Student: The target is a bacterial protein containing a HEAT repeat domain. Its sequence is: MRLKEMVMEMLQRGDSEGLEQLVLEQPSAIRYLQGRLWDAEQRVRQNAAEALGSAAATRPELGREILRRALWALNDESATNGAPVLPVIGEIGFHNPEVVAPFVGPMTSYLWDDGLRPGILRALSRIAESAPHLVTEVRAELLEIEHVEDPGEQACLDRLLAVKREGADGV

The starting design, a 73-residue minibinder, is: MLLRLVRAEILPDKDGGLVEFHFEFRDDDDGKKRWFIRIMILYFDDGSPSIKITLYVKDKDEKKRYVYRIPLR

Folding the sequences together gives this model.
């Protein structure tokens, strides 16, 4: 069985620990995981994002490579083509905030795109679960959001704006 | 028309990197239109740099995106 098929079978099973190990042993598996970020099945997409985020926790240089390619992809096409990389940014930040920190500011440069904004807000929410200070650092960018029609998105934005600098890190 | 550099980032790596410049300006006449120019340079492991230049215009009913990919070698 070839690497592509192994990755797909593990994603379908939800074998997150097996995927993390596979990526560490064979880094070329990353491109197959990244490809499944556009899978038709939400569970496969989420499992791929989690596997990439977990791998970044143990190999920071791998995480930075994934993040550079994600920022590149955000800038390249329609929101439909770019948005699937945003959960990966969130998961890397959750698992290894130091790796994601330099990429948070550049990610907020896309908040003007209505198609990318919901995913950016969700990624920031995920990051805030482990490193809320990275969200408070981009509060000014969040405050410049002029209009959000979707109530769920607005609620997400409101929660992000409520993140506290002092004491929030340990709570 | 006032062109403003909003963000400049250099995200280096041992064998590659990403450089981003993000500019914003507003039309002085109506003050409501926002124009963004984003210039990204991505260096790959093989030393083949690429440039992406994006002009993004947000208007009431249209978002227009122009992407140019320029090899530097």
């Amino acid at each position: 069985m070839r690497l592509k098929e192994m990755v797909m079978e593990m994603l379908q099973r939800g074998d997150s620990e097996g995927l993390e190990q596979l990526v560490l042993e064979q880094p070329s598996a990353i491109r197959y995981l990244q490809g499944r970020l556009w899978d038709a099945e939400q569970r496969v997409r989420q499992n791929a994002a989690e596997a990439l985020g977990s791998a970044a926790a143990t190999r920071p240089e791998l995480g930075r490579e994934i993040l550079r390619r994600a920022l590149w992809a955000l800038n390249d096409e329609s929101a439909t083509n770019g948005a699937p990389v945003l959960p990966v940014i969130g998961e890397i930040g959750f698992h290894n905030p130091e790796v994601v920190a330099p990429f948070v500011g550049p990610m907020t440069s896309y908040l003007w795109d209505d198609g990318l904004r919901p995913g950016i807000l969700r990624a920031l929410s995920r990051i805030a679960e482990s490193a809320p200070h990275l969200v408070t650092e981009v509060r000014a960018e969040l405050l410049e959001i002029e209009h959000v029609e979707d109530p769920g998105e607005q609620a997400c934005l409101d929660r992000l704006l409520a993140v506290k600098r002092e004491g929030a890190d340990g709570v | 028309m006032l062109l403003r550099l909003v963000r400049a980032e250099i995200l280096p790596d041992k064998d590659g990197g990403l450089v981003e410049f993000h500019f914003e300006f507003r039309d002085d006449d109506d003050g409501k239109k926002r124009w963004f120019i984003r210039i990204m340079i991505l260096y790959f492991d093989d030393g083949s740099p690429s440039i992406k230049i994006t002009l993004y215009v947000k208007d009431k009913d249209e978002k227009k995106r122009y992407v140019y990919r320029i090899p530097l070698r």

Where on the target does it sit?

Tutor: The binder lays a five-stranded sheet across several helices and their loops. The target offers basic R68 and R69, a nonpolar patch at P102, F103 and P106, aromatic W72, Y110 and W112, polar N75 and S109, and acidic residues including E77, D113, D114 and E141. All structures and binding changes here come from a computer model's assessment of each variant, not from measurement. At each step we compare with the baseline, the best design so far.

Student: Should the binder substitution H22F be considered a downgrade from the starting design?

Tutor: No, it is a predicted upgrade. On the second strand, histidine packs against the target's S109. Phenylalanine keeps that contact and also reaches W112, so a larger nonpolar ring probably suits the neighboring tryptophan. Elsewhere, binder K58 gains a hydrogen bond to the W112 backbone. H22F joins the baseline.

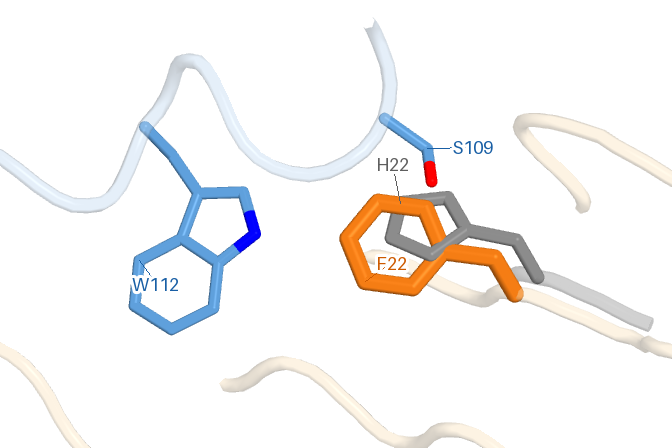
H22F beside the target's S109 and W112, with the old side chain gray, the new one orange and target residues blue. In every panel, a dashed line is a polar contact in that particular model; the description keeps to bonds found in a majority of the models.

Student: Tell me if E20H with L42V compromises binding.

Tutor: It doesn't; the pair is predicted to strengthen it. On the second strand, glutamate only grazes the target's P106, S109 and Y110, whereas histidine rests against P106. On the third, valine keeps leucine's contact with target W72 and adds R68. A ring may suit proline better than a carboxylate does, but neither substitution can be credited alone. Both are carried forward.

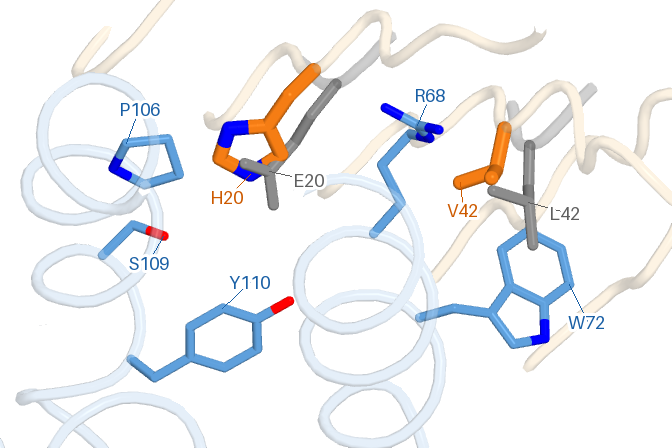
E20H and L42V with the target's R68, W72, P106, S109 and Y110.

Student: Is binding to the target enhanced by T54S?

Tutor: Yes, enhanced, according to the model. In the baseline, this fourth-strand threonine hardly reaches the target's N75, while serine hydrogen bonds to it. Losing the methyl group may free the hydroxyl to face the amide. The binder's loop residue D15 also engages target E61, R64 and R68, so the gain may not be wholly local. T54S stays.

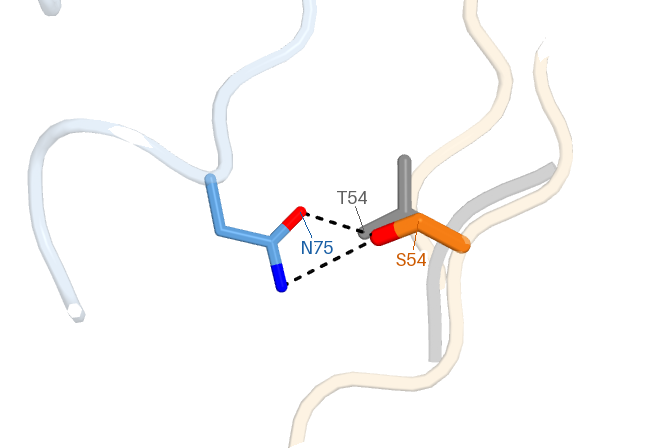
T54S next to the target's N75.

Student: Would Y43F count as a downgrade from the baseline?

Tutor: No, it is essentially a lateral move in the prediction. Either ring at this third-strand position just brushes the target's R68, so the tyrosine hydroxyl seems to contribute little. The baseline keeps tyrosine.

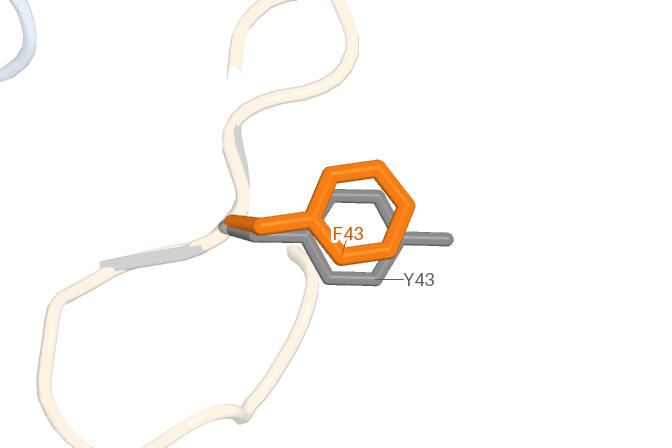
Y43F, with no target residue near enough to be drawn.

Student: Does S50I compromise binding?

Tutor: Yes, predicted binding is compromised. Serine and isoleucine both lie against the target's W72 from the fourth strand, so the local contact doesn't explain the loss. However, binder D15 loses its hold on target E61, R64 and R68. The bulkier, branched side chain may shift how the sheet sits. Serine remains.

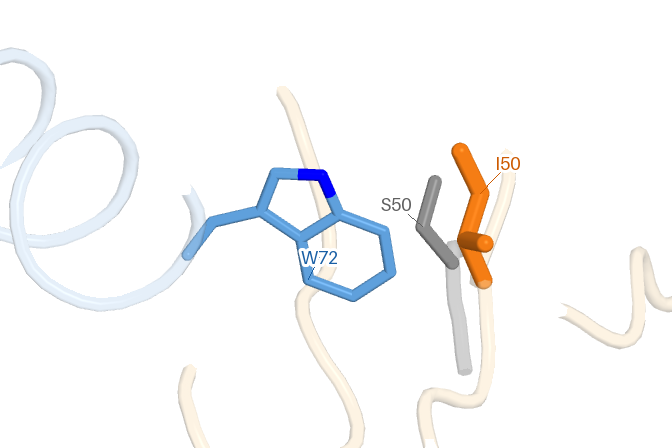
S50I beside the target's W72.

Student: Does R38L enhance binding?

Tutor: No, expected binding is greatly diminished. This third-strand arginine packs against the target's N75 and Y110 and hydrogen bonds to S109 and Y110. With leucine, the model cannot place the binder with any confidence, so there are no new contacts to describe. A shorter, purely nonpolar side chain presumably cannot satisfy this polar spot. R38 stays.

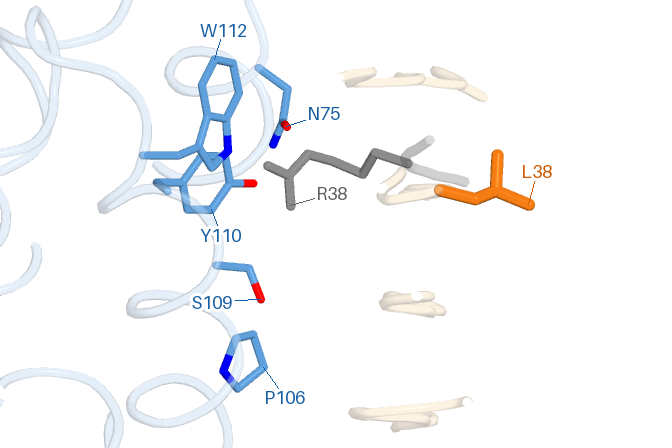
R38L among the target's N75, P106, S109, Y110 and W112.

Student: Should we consider R38Y a downgrade?

Tutor: Yes, a predicted downgrade, though milder than leucine. Tyrosine packs against the target's N75, S109 and Y110, and hydrogen bonds to W112 and the S109 backbone. It lacks arginine's bond to Y110, and binder M40 and Y56 lose contacts with N75. Together, these variants suggest that reach and hydrogen bonding both matter, and that a rigid ring is an imperfect substitute. The baseline is unchanged.

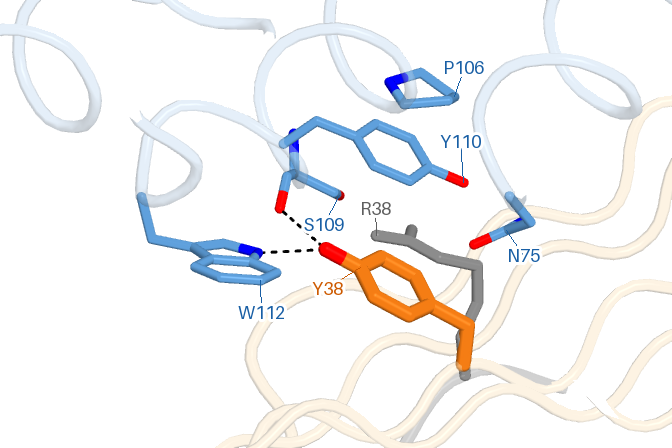
R38Y with the target's N75, P106, S109, Y110 and W112.

Student: Tell me whether R7K compromises binding.

Tutor: No, modelled binding is intact. On the first strand, arginine lies against the target's G105 and S109 and forms a salt bridge with E141. Lysine gives up S109 but keeps G105 and the salt bridge, so either long, positive side chain appears to serve. With no clear gain, arginine stays.

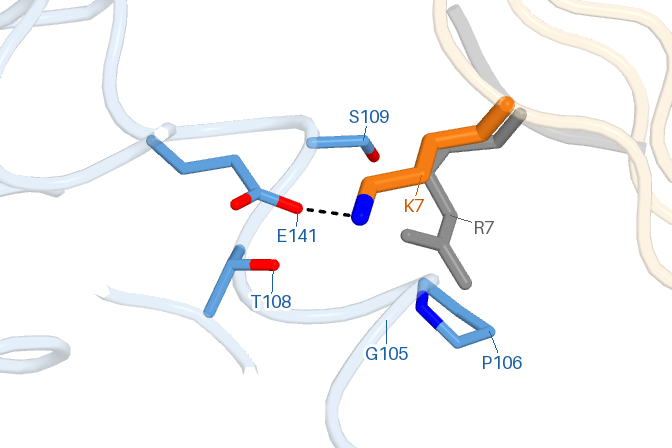
R7K near the target's G105, P106, T108, S109 and E141.

Student: Is binding enhanced by R7I together with R26G?

Tutor: No, it is sharply diminished in the prediction. Isoleucine makes no lasting target contact, giving up the packing and the salt bridge to E141. On the second strand, R26 only skims target E146, and glycine has no stable contact. The lost charge pair is a plausible cause, but glycine can also destabilize a strand, and the effects cannot be separated. Neither substitution is kept.

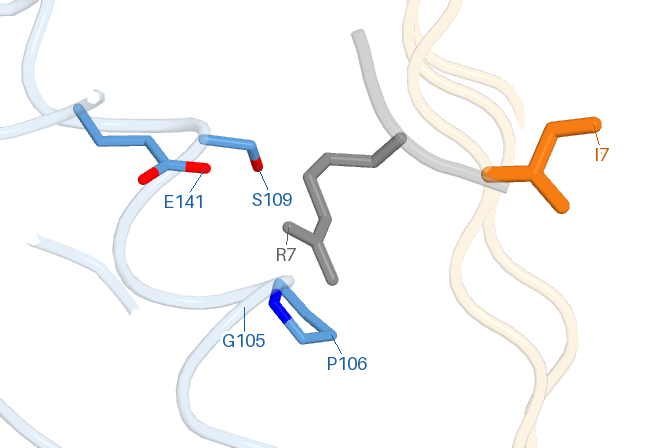
R7I, one of this step's substitutions, with the target's G105, P106, S109 and E141.

Student: Is the combination of Y43F, K63Q and Y66K a downgrade from the baseline?

Tutor: No, the model makes it an upgrade. On the fifth strand, K63 packs against the target's W112 and forms salt bridges with D113 and D114. Glutamine instead hydrogen bonds to D113 and the D114 backbone, while binder K58 takes up a salt bridge with D114. Also on the fifth strand, Y66 has no regular contact, and lysine lightly touches target E77. F43 still only brushes R68.

Y43F alone changes little, which points toward the other substitutions without distinguishing between them. All three enter the baseline.

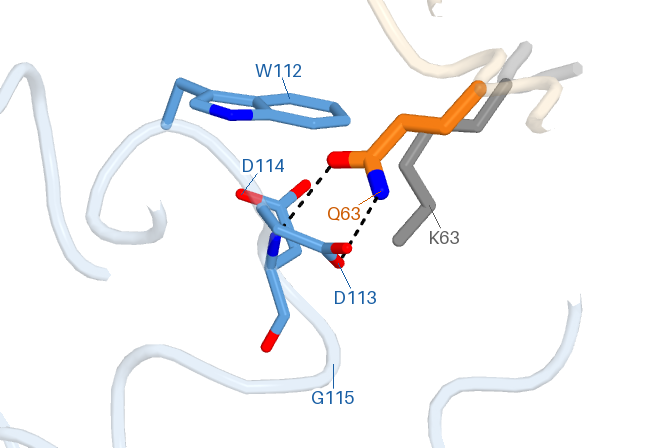
The K63Q substitution from this step beside the target's W112, D113, D114 and G115.

Student: Do R38N, F44N and V67A together compromise binding?

Tutor: Yes, predicted binding is severely compromised. Asparagine at 38 keeps a hydrogen bond to the target's Y110 and touches N75, but loses the bond to S109 and the packing on Y110. F44, on the third strand, lies against target R69 and W72, and asparagine there loses both. On the fifth strand, alanine keeps valine's contacts with E77 but loses D76. Each side chain shrinks, so thinner packing is a likely cause, though the blame cannot be divided. All are dropped.

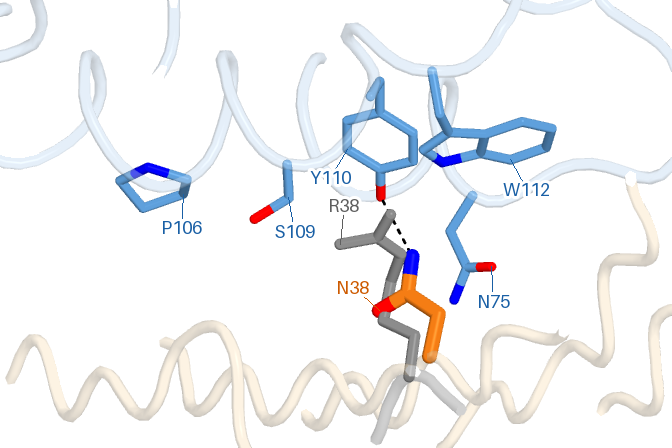
The R38N substitution from this step with the target's N75, P106, S109, Y110 and W112.

Student: Does the variant with R4E, R7A and K52N enhance binding?

Tutor: No, computed binding is diminished. The first strand loses its salt bridges from R4 to the target's E144 and from R7 to E141. Glutamate finds no steady partner, and alanine only grazes S109. On the fourth strand, K52 packs against target W72 and N75 and hydrogen bonds to their backbones. Asparagine keeps the packing and bonds to N75, but not to the W72 backbone. Removing positive charge opposite acidic residues may hurt, although no substitution is isolated. The baseline stands.

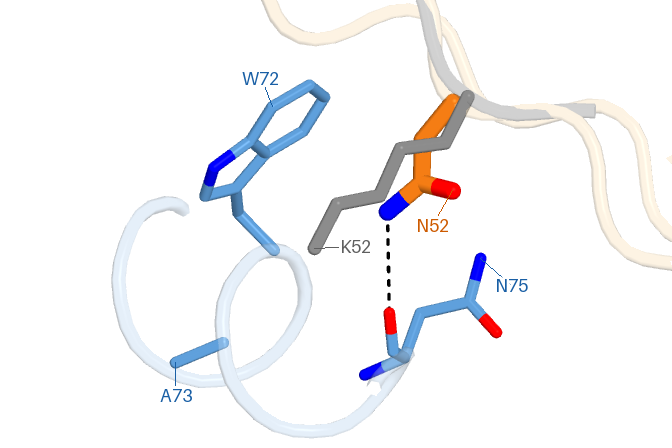
The K52N substitution from this step beside the target's W72, A73 and N75.

Student: Should D15E be considered a downgrade?

Tutor: No, the prediction is essentially a lateral move. The loop aspartate touches the target's E61, forms salt bridges with R64 and R68, and bonds to R68 through its backbone. Glutamate keeps the charge but only skims E61, E65 and R68. The contacts don't explain why so little changes, and they caution against treating those salt bridges as essential. Aspartate stays.

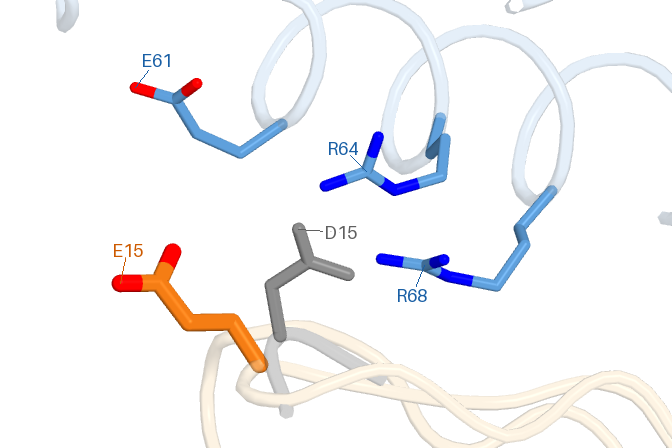
D15E near the target's E61, R64 and R68.

Student: Tell me if L18R compromises binding.

Tutor: Yes, it is predicted to compromise it badly. This second-strand leucine packs against the target's F103. Arginine loses that contact, instead touching L71 and hydrogen bonding to the P102 backbone, while binder D13 loses its salt bridge with target R64. The new hydrogen bond probably cannot repay the cost of putting a charge into a nonpolar patch. Leucine is retained.

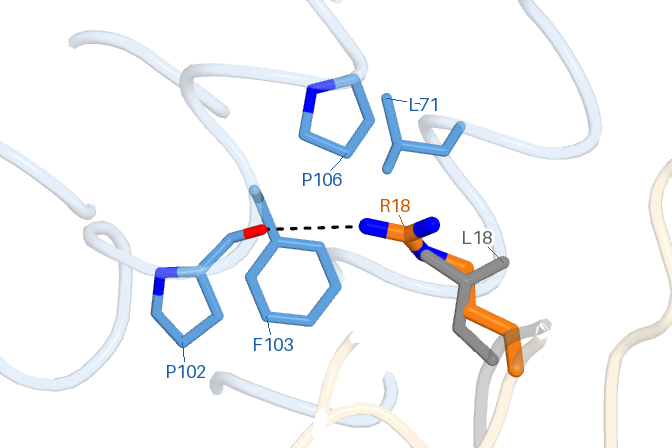
L18R among the target's L71, P102, F103 and P106.

Student: Is binding enhanced by R38N with K52M?

Tutor: No, the model shows it diminished. Asparagine hydrogen bonds to the target's N75 and Y110, but loses arginine's bond to S109 and its packing on Y110. Methionine preserves lysine's packing against W72 and N75 but has no amino group to bond to their backbones. Binder S54 also loses its bond to N75. Either substitution could disturb this polar network, and neither is kept.

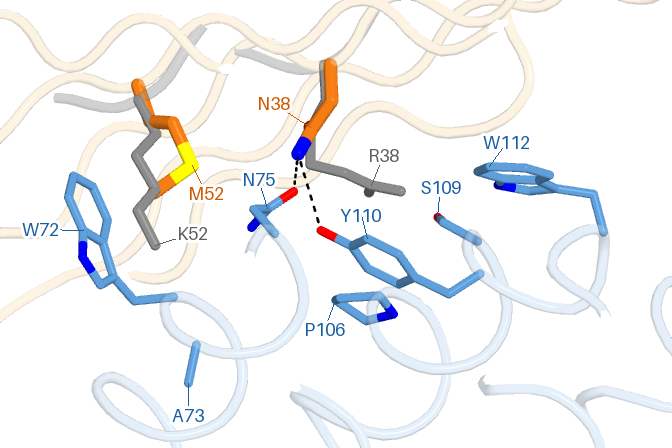
R38N and K52M with the target's W72, A73, N75, P106, S109, Y110 and W112.

Student: Which design is best overall?

Tutor: The one carrying E20H, H22F, L42V, Y43F, T54S, K63Q and Y66K. It is predicted to bind far better than the start, with a confidently modelled interface. Its sequence is: MLLRLVRAEILPDKDGGLVHFFFEFRDDDDGKKRWFIRIMIVFFDDGSPSIKISLYVKDKDEQKRKVYRIPLR

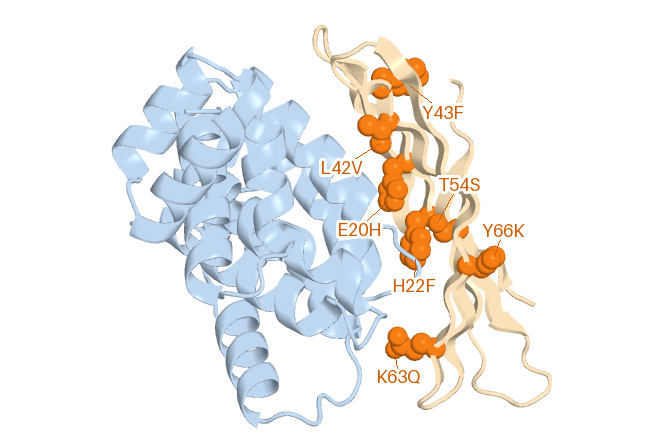
The whole final complex, with the target pale blue, the binder pale orange and side chains that differ from the start as orange spheres.

Student: What does this target want from a binder?

Tutor: The predictions favor a polar center flanked by nonpolar packing. In the center, they favor arginine at binder position 38 for the target's S109 and Y110, and serine at 54 for N75. Around it, they favor nonpolar L18 against target F103, aromatic F22 against W112, and small S50 beside W72. Arginine or lysine serves at 7, opposite target E141.

With less certainty, because they change only in combinations, they support binder R4 opposite E144, H20 against P106, V42 and F44 around W72, K52 bonding to the target backbone, and Q63 at the acidic loop. Positions 15 and 43 tolerate conservative substitutions. The predictions argue against replacing R38, putting a positive charge at 18, adding branched bulk at 50, or stripping the basic residues that face the target's acidic edge.